The binder covers a patch on an SCP domain-containing protein from Lophotrochozoa, made up of a β-strand, part of another strand, the surrounding loops and a few helical residues. The surface mixes aromatic side chains with serines, lysines and other polar groups.

The target sequence is: MGCCYSQIFKSKDLSAFAQKWAEHLAASNSFQHSDCMHKGDRLGENIACKWSSSGGDYSGKEACDQWYSEISKHDFKNEPRATGTGHFTQMVWKGSKEIGVGKAKTSGGKVIVVASYRPAGNLVGSYKENVNPPK

The starting design, a 73-residue minibinder, is: EEESEEEMKKEIKELKEMLKKDFGVPESDLKELGDNFLASMLKEMKESEFGNLREFMKLKLKKENGNWTYVRQ

Here is the predicted structure of the unmutated complex.
């Protein structure tokens, strides 16, 4: 289940936010979350990057597959106490209705992907309601 | 604190030498990656509780069609 299989809607303003952050990370050669605040709303955020000696691409699908792979270690029965599956839970978070995606490349062969979600997922106390086990 | 900065600089140097010697990553690729990104690799290793840089890089650095790739999230 990647982001393209959910009932989530692509948002042009979230994509602009995500793209700006991806470009910031590429320009500063850094890897960190944004402040996740947009027009007074707190956003969910997944980031990933791939470096290749050939300077190859890193697709949104590849990033989503990497994030989704955390499903194998997610505990659906209990509230998470530590991070480790937060990329997966944000991707499938029922309460998140919009997604935006940005991508930036560096001259050094890195590709950075940012996905922004609104409303934000991964809210303490709400995982069981928002993250269903696979069928 | 100056010792902490010197320690990070030393660790980055050691990572570069190991990537060149043990993985065959060209110096030009290391320059393009940049010290900030190399420092982030070291941070990921420390957060993962791996005690051995070489073993960590064997897990993270993959060779596909003659090219090295590194993925982080």
């Amino acid at each position: 289940m990647g982001c393209c299989y959910s009932q989530i809607f692509k948002s042009k303003d979230l994509s602009a936010f995500a793209q700006k952050w991806a470009e910031h990370l590429a320009a500063s050669n850094s890897f960190q979350h944004s402040d996740c605040m947009h027009k007074g709303d707190r956003l969910g955020e997944n980031i990933a990057c791939k470096w290749s000696s050939s300077g190859g691409d890193y697709s949104g699908k590849e990033a989503c597959d990497q994030w989704y792979s955390e499903i194998s270690k997610h505990d659906f029965k209990n509230e998470p106490r530590a991070t480790g599956t937060g990329h997966f839970t944000q991707m499938v978070w029922k309460g998140s209705k919009e997604i935006g995606v940005g991508k930036a490349k560096t001259s050094g062969g890195k590709v950075i992907v940012v996905a922004s979600y609104r409303p934000a997922g991964n809210l303490v106390g709400s995982y069981k309601e928002n993250v269903n086990p696979p069928k | 604190e100056e010792e902490s900065e010197e320690e990070m600089k030393k660790e980055i140097k050691e990572l570069k030498e190991m990537l060149k010697k043990d993985f065959g990553v060209p110096e030009s690729d290391l320059k393009e990656l940049g010290d900030n990104f190399l420092a982030s690799m070291l941070k990921e290793m420390k957060e993962s509780e791996f005690g051995n840089l070489r073993e960590f890089m064997k897990l993270k650095l993959k060779k596909e069609n003659g090219n090295w790739t590194y993925v982080r999230q």

Every structure here, and every gain, loss or lack of change, is a computational estimate rather than a measurement. All substitutions are in the binder, and each mutant is built on the current lead, the best design up to that point.

The first mutant changes Asp29 to Glu in the binder's second helix, Asn67 to Thr and Arg72 to Ser in its second strand, and Gln73 to Asn at its C-terminus. The starting design has no reliable docking position, so the old residues have no contacts to describe. Predicted affinity is higher, and this becomes the current lead. Glu29 now rests against target Ser53, Thr67 hydrogen-bonds to target Ser54, and Asn73 meets target His87. Ser72 touches target Phe31 and pairs backbone to backbone with target Cys49. The binder's strand appears to extend the target's sheet, though no single substitution can be credited.

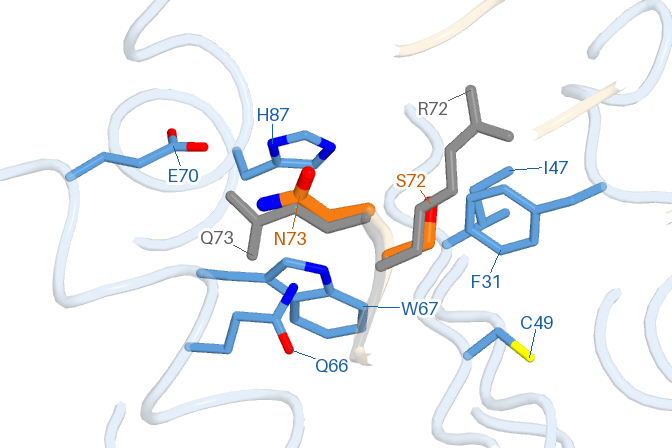
Gln73 to Asn and Arg72 to Ser near target Phe31, Cys49 and His87, with old side chains gray, new ones orange and target residues blue. Throughout, dashed lines are the polar contacts of just the one model drawn; the text goes by what most predictions agree on, which may be fewer bonds.

Glu32 to Ala shortens a second-helix side chain that only grazes target Asn29, Ser107, Gly108 and Lys110. Predicted affinity is essentially unchanged, and the lead stays. Ala32 keeps just a faint contact with Gly108. The glutamate evidently contributes little, despite having a lysine nearby.

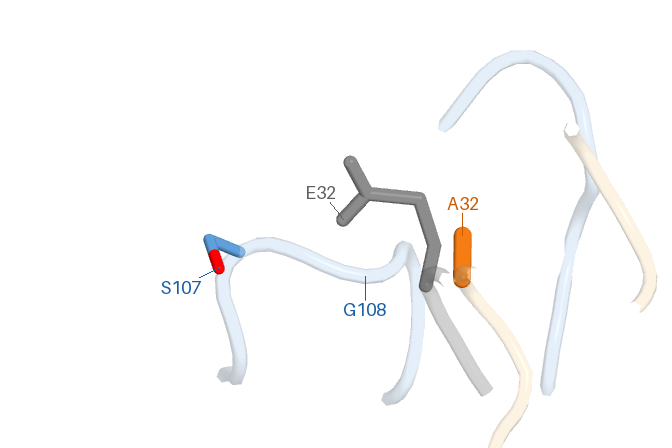
Glu32 to Ala beside target Ser107 and Gly108.

Another mutant combines Tyr70 to Phe, Ser72 to Arg and Asn73 to Gln. In the lead, Tyr70 shares a backbone hydrogen bond with target Trp51, Ser72 contacts target Phe31 and Cys49, and Asn73 lies against target His87. The combination is strongly disfavored by the calculation and is dropped. The binder no longer has a well-defined placement. Two of the substitutions restore starting residues, which may undo the earlier gain, but the loss of the tyrosine hydroxyl could also matter.

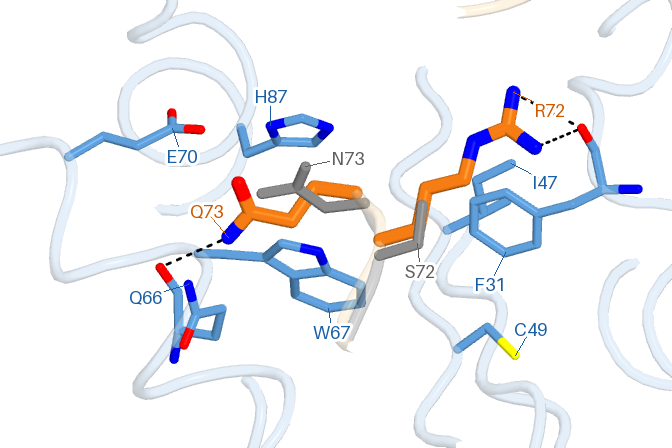
Asn73 to Gln and Ser72 to Arg, with target Phe31, Cys49, Gln66 and His87.

Glu29 to Arg reverses the charge of the helix residue resting on target Ser53. This is predicted to destabilize the complex and is not kept. The docking becomes uncertain. A positive charge may suit a surface bearing Lys50 and Lys110 poorly, although Glu29 forms no salt bridge with either.

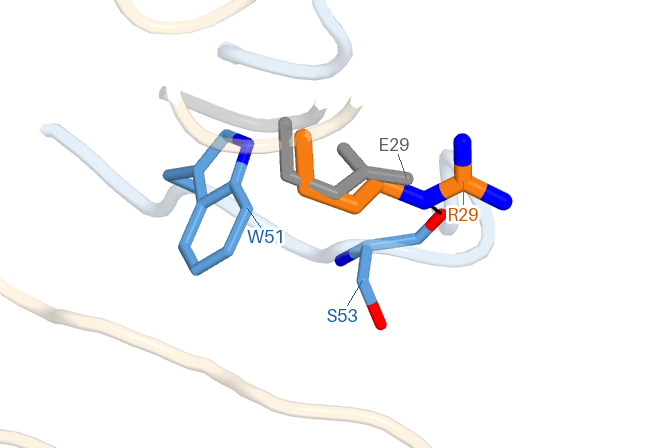
Glu29 to Arg next to target Trp51 and Ser53.

Phe37 to Ile alters a residue in the third helix whose ring lies against target Cys49 and Lys110. Predicted affinity is much lower, and the lead is retained. No dependable binding mode remains. Isoleucine is still hydrophobic, but it is shorter and β-branched, and it probably cannot cover the cysteine and the lysine's aliphatic stem as a flat ring does.

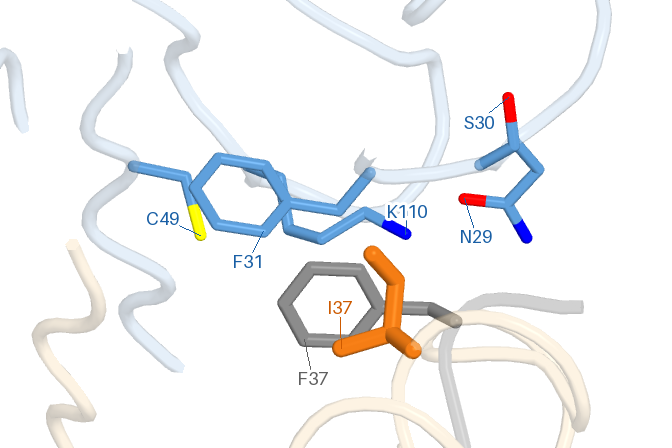
Phe37 to Ile among target Asn29, Ser30, Phe31, Cys49 and Lys110.

Phe37 to Leu puts a different aliphatic residue in place of the ring that contacts target Cys49 and Lys110. The calculation strongly disfavors it, so Phe37 stays. Again the binder cannot be placed with confidence. Leucine suits helices and has no β-branch, so the shared problem is more likely the loss of the ring's size and shape.

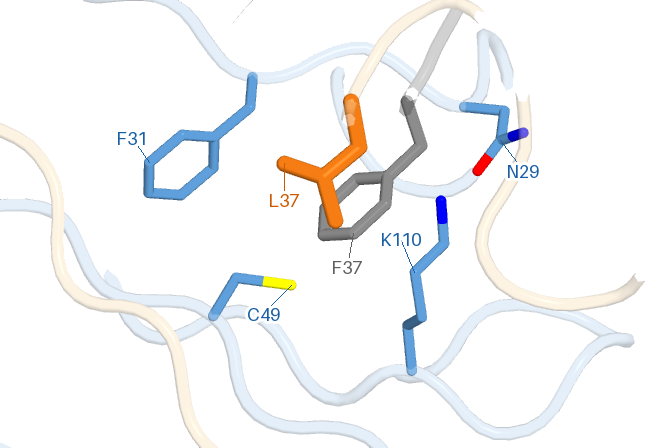
Phe37 to Leu facing target Asn29, Phe31, Cys49 and Lys110.

Leu33 to Pro comes together with Tyr70 to Leu, Val71 to Phe and Ser72 to Asp. Leu33 leans on target Trp51 and makes backbone hydrogen bonds to target Asn29 and Lys110. Val71 touches target Lys50 and Gln66, while Tyr70 and Ser72 pair with the target strand. The set is predicted to destabilize the complex severely and is discarded. Its docking is unresolved. Proline may distort the helix and aspartate is a poor strand former, but any of the four substitutions could contribute.

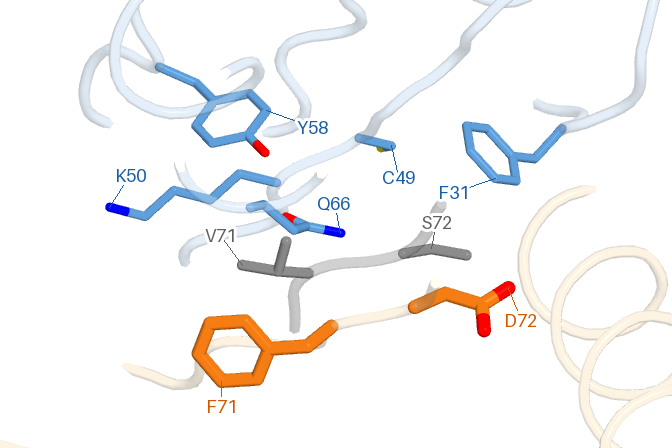
Val71 to Phe and Ser72 to Asp, overlaid on the lead's pose, with target Phe31, Cys49, Lys50 and Gln66.

The next mutant carries Glu29 to Asp, Leu33 to Gly, Thr67 to Arg and Asn73 to Val. The old residues contact target Ser53, Trp51, Ser54 and His87, respectively, and Leu33 also makes its backbone hydrogen bonds. Predicted affinity is lower, and none is carried forward. The model gives no trustworthy interface. Glycine removes the side chain that covers Trp51, and arginine replaces the small hydroxyl-bearing partner of Ser54. Both are plausible costs, though neither is isolated.

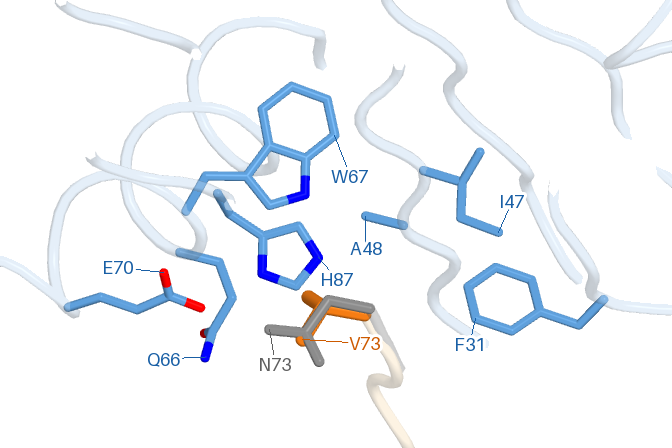
Asn73 to Val near target Ile47, Gln66, Trp67 and His87.

Tyr70 to Lys changes a strand residue whose only contact with the target is its backbone hydrogen bond to Trp51. Predicted affinity falls sharply, so the tyrosine stays. The binder loses its defined position. The contacts do not explain this, since lysine has the same backbone. The ring may support the binder's own fold or keep the strand in shape for pairing.

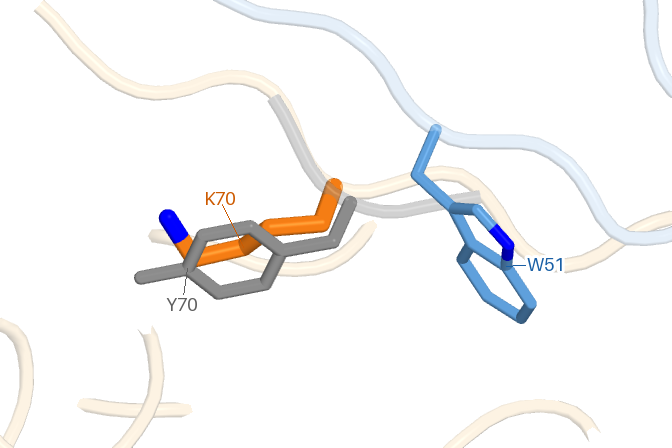
Tyr70 to Lys alongside target Trp51.

Ser28 to Pro and Glu32 to Asn in the second helix are combined with Asn36 to Met in the third. Binder Ser28 has no steady target contact, and Glu32 only brushes the surface. Asn36 touches target Ser30 and hydrogen-bonds to the backbone of target Ser28. The trio is predicted to stabilize the complex and becomes the current lead. Asn32 settles against target Gly108 and gains a backbone hydrogen bond to target Lys110. Met36 keeps the Ser30 contact without the old hydrogen bond, and Pro28 has no steady partner. A closer fit at position 32 or a stiffer helix start could be responsible, but their effects cannot be separated from the methionine's.

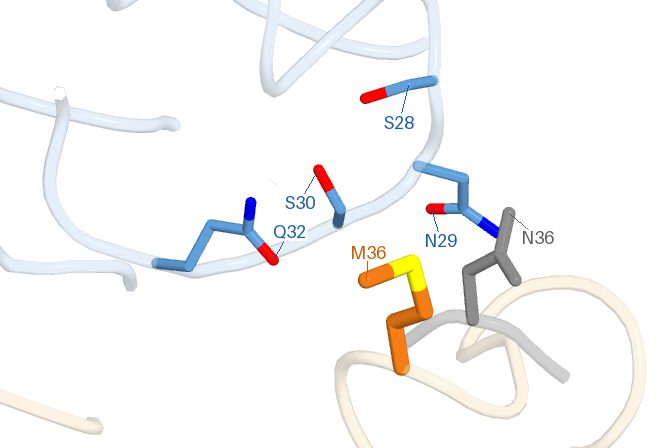
Asn36 to Met by target Ser28, Asn29, Ser30 and Gln32.

Ser40 to Asp introduces a charge where the third helix meets target Phe31. It is disfavored by the calculation and left out. Asp40 hardly reaches the ring, and Asn32 loses its hydrogen bond to target Lys110, although Met36 picks up a contact with target Asn29. A carboxylate is probably a poor neighbor for this nonpolar ring and may shift the helices.

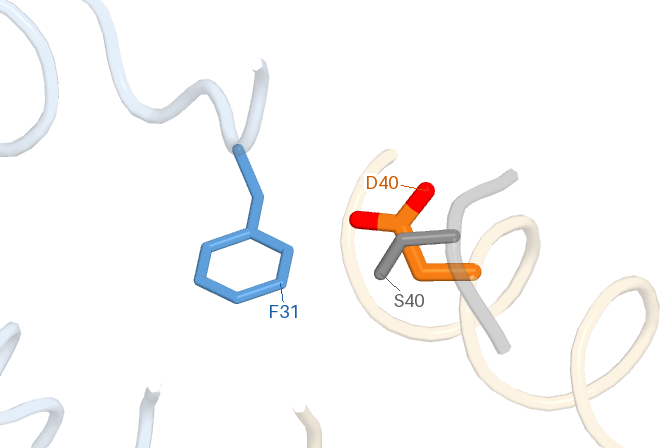
Ser40 to Asp beside target Phe31.

Glu29 to Arg returns on the present lead, where the glutamate touches target Trp51 as well as Ser53. Predicted affinity is lower, and Glu29 is retained. This time the binder stays docked, with Arg29 keeping both contacts and adding a hydrogen bond to the Ser53 backbone. The contacts alone do not account for the loss, but an unfavorable charge would fit both arginine results.

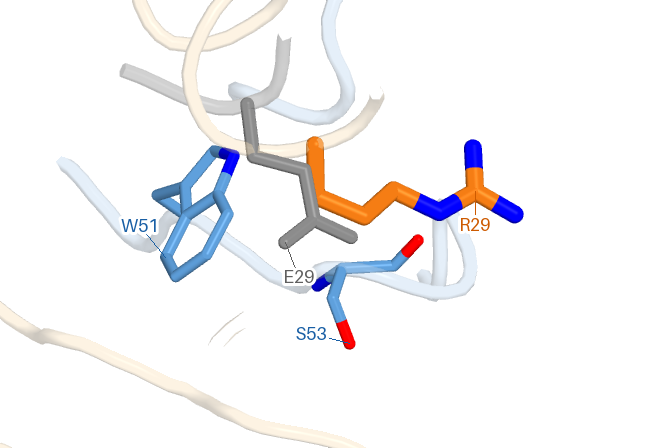
Glu29 to Arg against target Trp51 and Ser53.

Glu29 to Ala, Ser72 to Glu and Asn73 to His are made together. They replace residues that touch target Trp51 and Ser53, Phe31 and Cys49, and His87, respectively. The calculation disfavors this mutant heavily, and the lead stands. No clear docking emerges. Lost packing at position 29 and a charge beside target Phe31 are both possible causes, and the histidine cannot be ruled out.

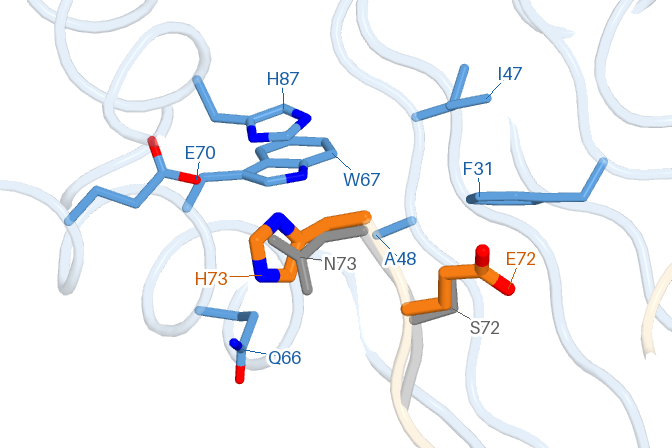
Asn73 to His and Ser72 to Glu, with target Phe31, Ile47, Gln66 and His87.

A further mutant joins Asn32 to Glu, Thr67 to Asn, Tyr70 to Phe and Ser72 to Arg. Asn32 contacts target Gly108 and Lys110, Thr67 bonds to target Ser54, and Tyr70 and Ser72 pair with target Trp51 and Cys49. These changes are predicted to destabilize the complex greatly and are set aside. The binder's placement becomes unreliable. Three are reversions to the starting sequence, and Phe70 and Arg72 also appeared together in an earlier disfavored mutant, so suspicion falls on that pair without singling out either.

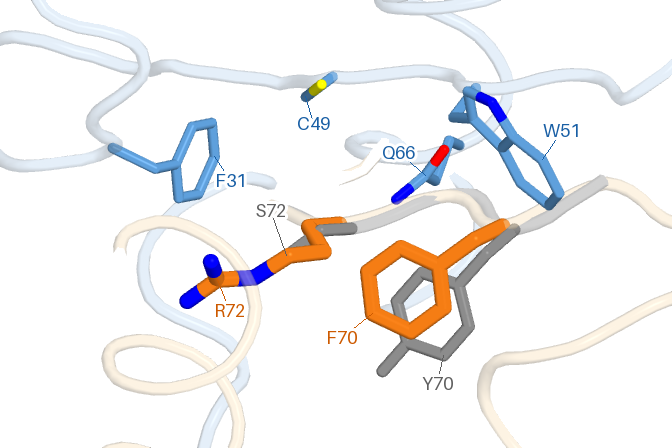
Ser72 to Arg and Tyr70 to Phe near target Phe31, Cys49 and Trp51.

Leu59 to Glu changes a fourth-helix residue with no steady contact with the target. The substitution is favored by the calculation and joins the current lead. Glu59 makes no steady contact either, so the interface offers no explanation. The benefit may lie in the binder's own fold or its overall charge.

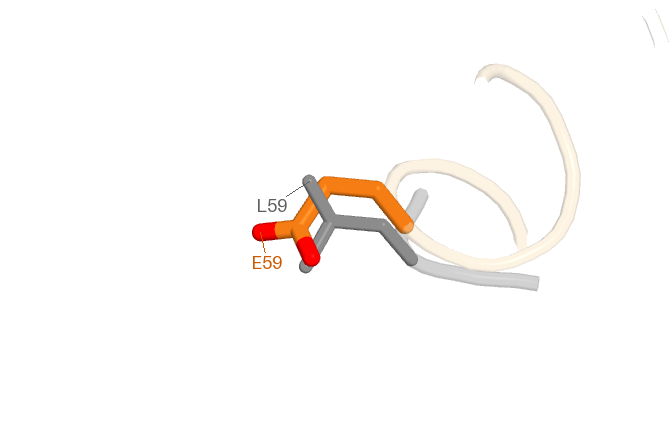
Leu59 to Glu, with no target residue close enough to be drawn.

Ser72 to Trp enlarges the strand residue that touches target Phe31 and pairs with the backbone of target Cys49. Predicted affinity is higher, and this mutant takes the lead. Trp72 keeps the backbone bond and spreads across target Phe31, Cys49, Trp51 and Lys110. Binder Phe37 gains contacts with target Asn29 and Ser30, while Ser40 loses its contact with Phe31. The indole probably fills a largely nonpolar space that serine leaves open, which would also fit the poor results of mutants with Arg, Asp or Glu here.

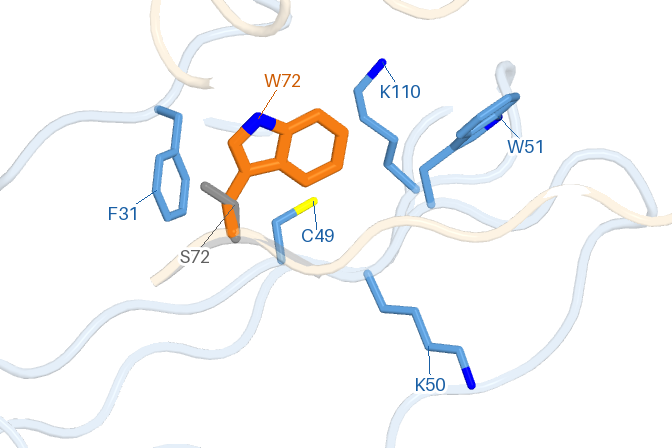
Ser72 to Trp among target Phe31, Cys49, Lys50, Trp51 and Lys110.

This is the best design overall, with a confidently modelled interface and far higher predicted affinity than the start. It carries Pro28, Glu29, Asn32, Met36, Glu59, Thr67, Trp72 and Asn73.

Its sequence is: EEESEEEMKKEIKELKEMLKKDFGVPEPELKNLGDMFLASMLKEMKESEFGNLREFMKEKLKKENGTWTYVWN

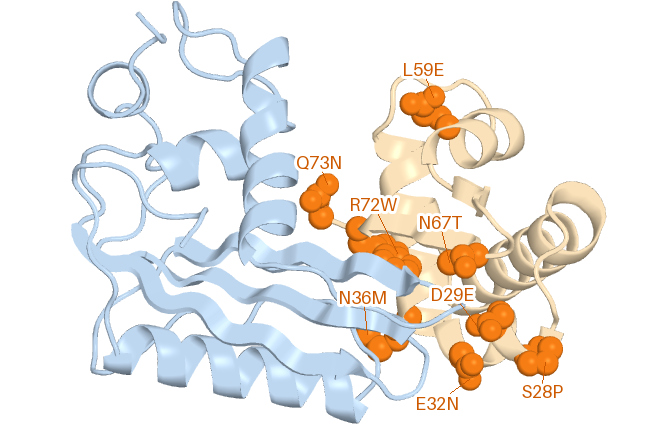
The whole final complex, with the target pale blue, the binder pale orange and side chains that differ from the start as orange spheres.

On this target, the predictions favor a binder strand that pairs with the exposed backbone, with binder Trp68, Tyr70 and Trp72 bonding to target Ser53, Trp51 and Cys49. Along that strand, binder Thr69 and Val71 lie against target Lys50, Thr67 hydrogen-bonds to target Ser54, and Asn73 meets target Gln66 and His87. The patch formed by target Phe31, Cys49, Trp51 and Lys110 favors large aromatic side chains, here Phe37 and Trp72. Binder Leu33 and Glu29 add cover over Trp51, while Asn32 and Met36 meet the flanking loops, though the individual value of those two is untested.

The predictions argue against Ile or Leu at binder position 37, Arg at 29, Asp at 40 and Lys at 70, where tyrosine is best kept. Charged residues at 72 also look unfavorable, though only in combination with other substitutions. Positions away from the interface, such as 59, can also raise predicted affinity, and an added hydrogen bond is no guarantee of doing so.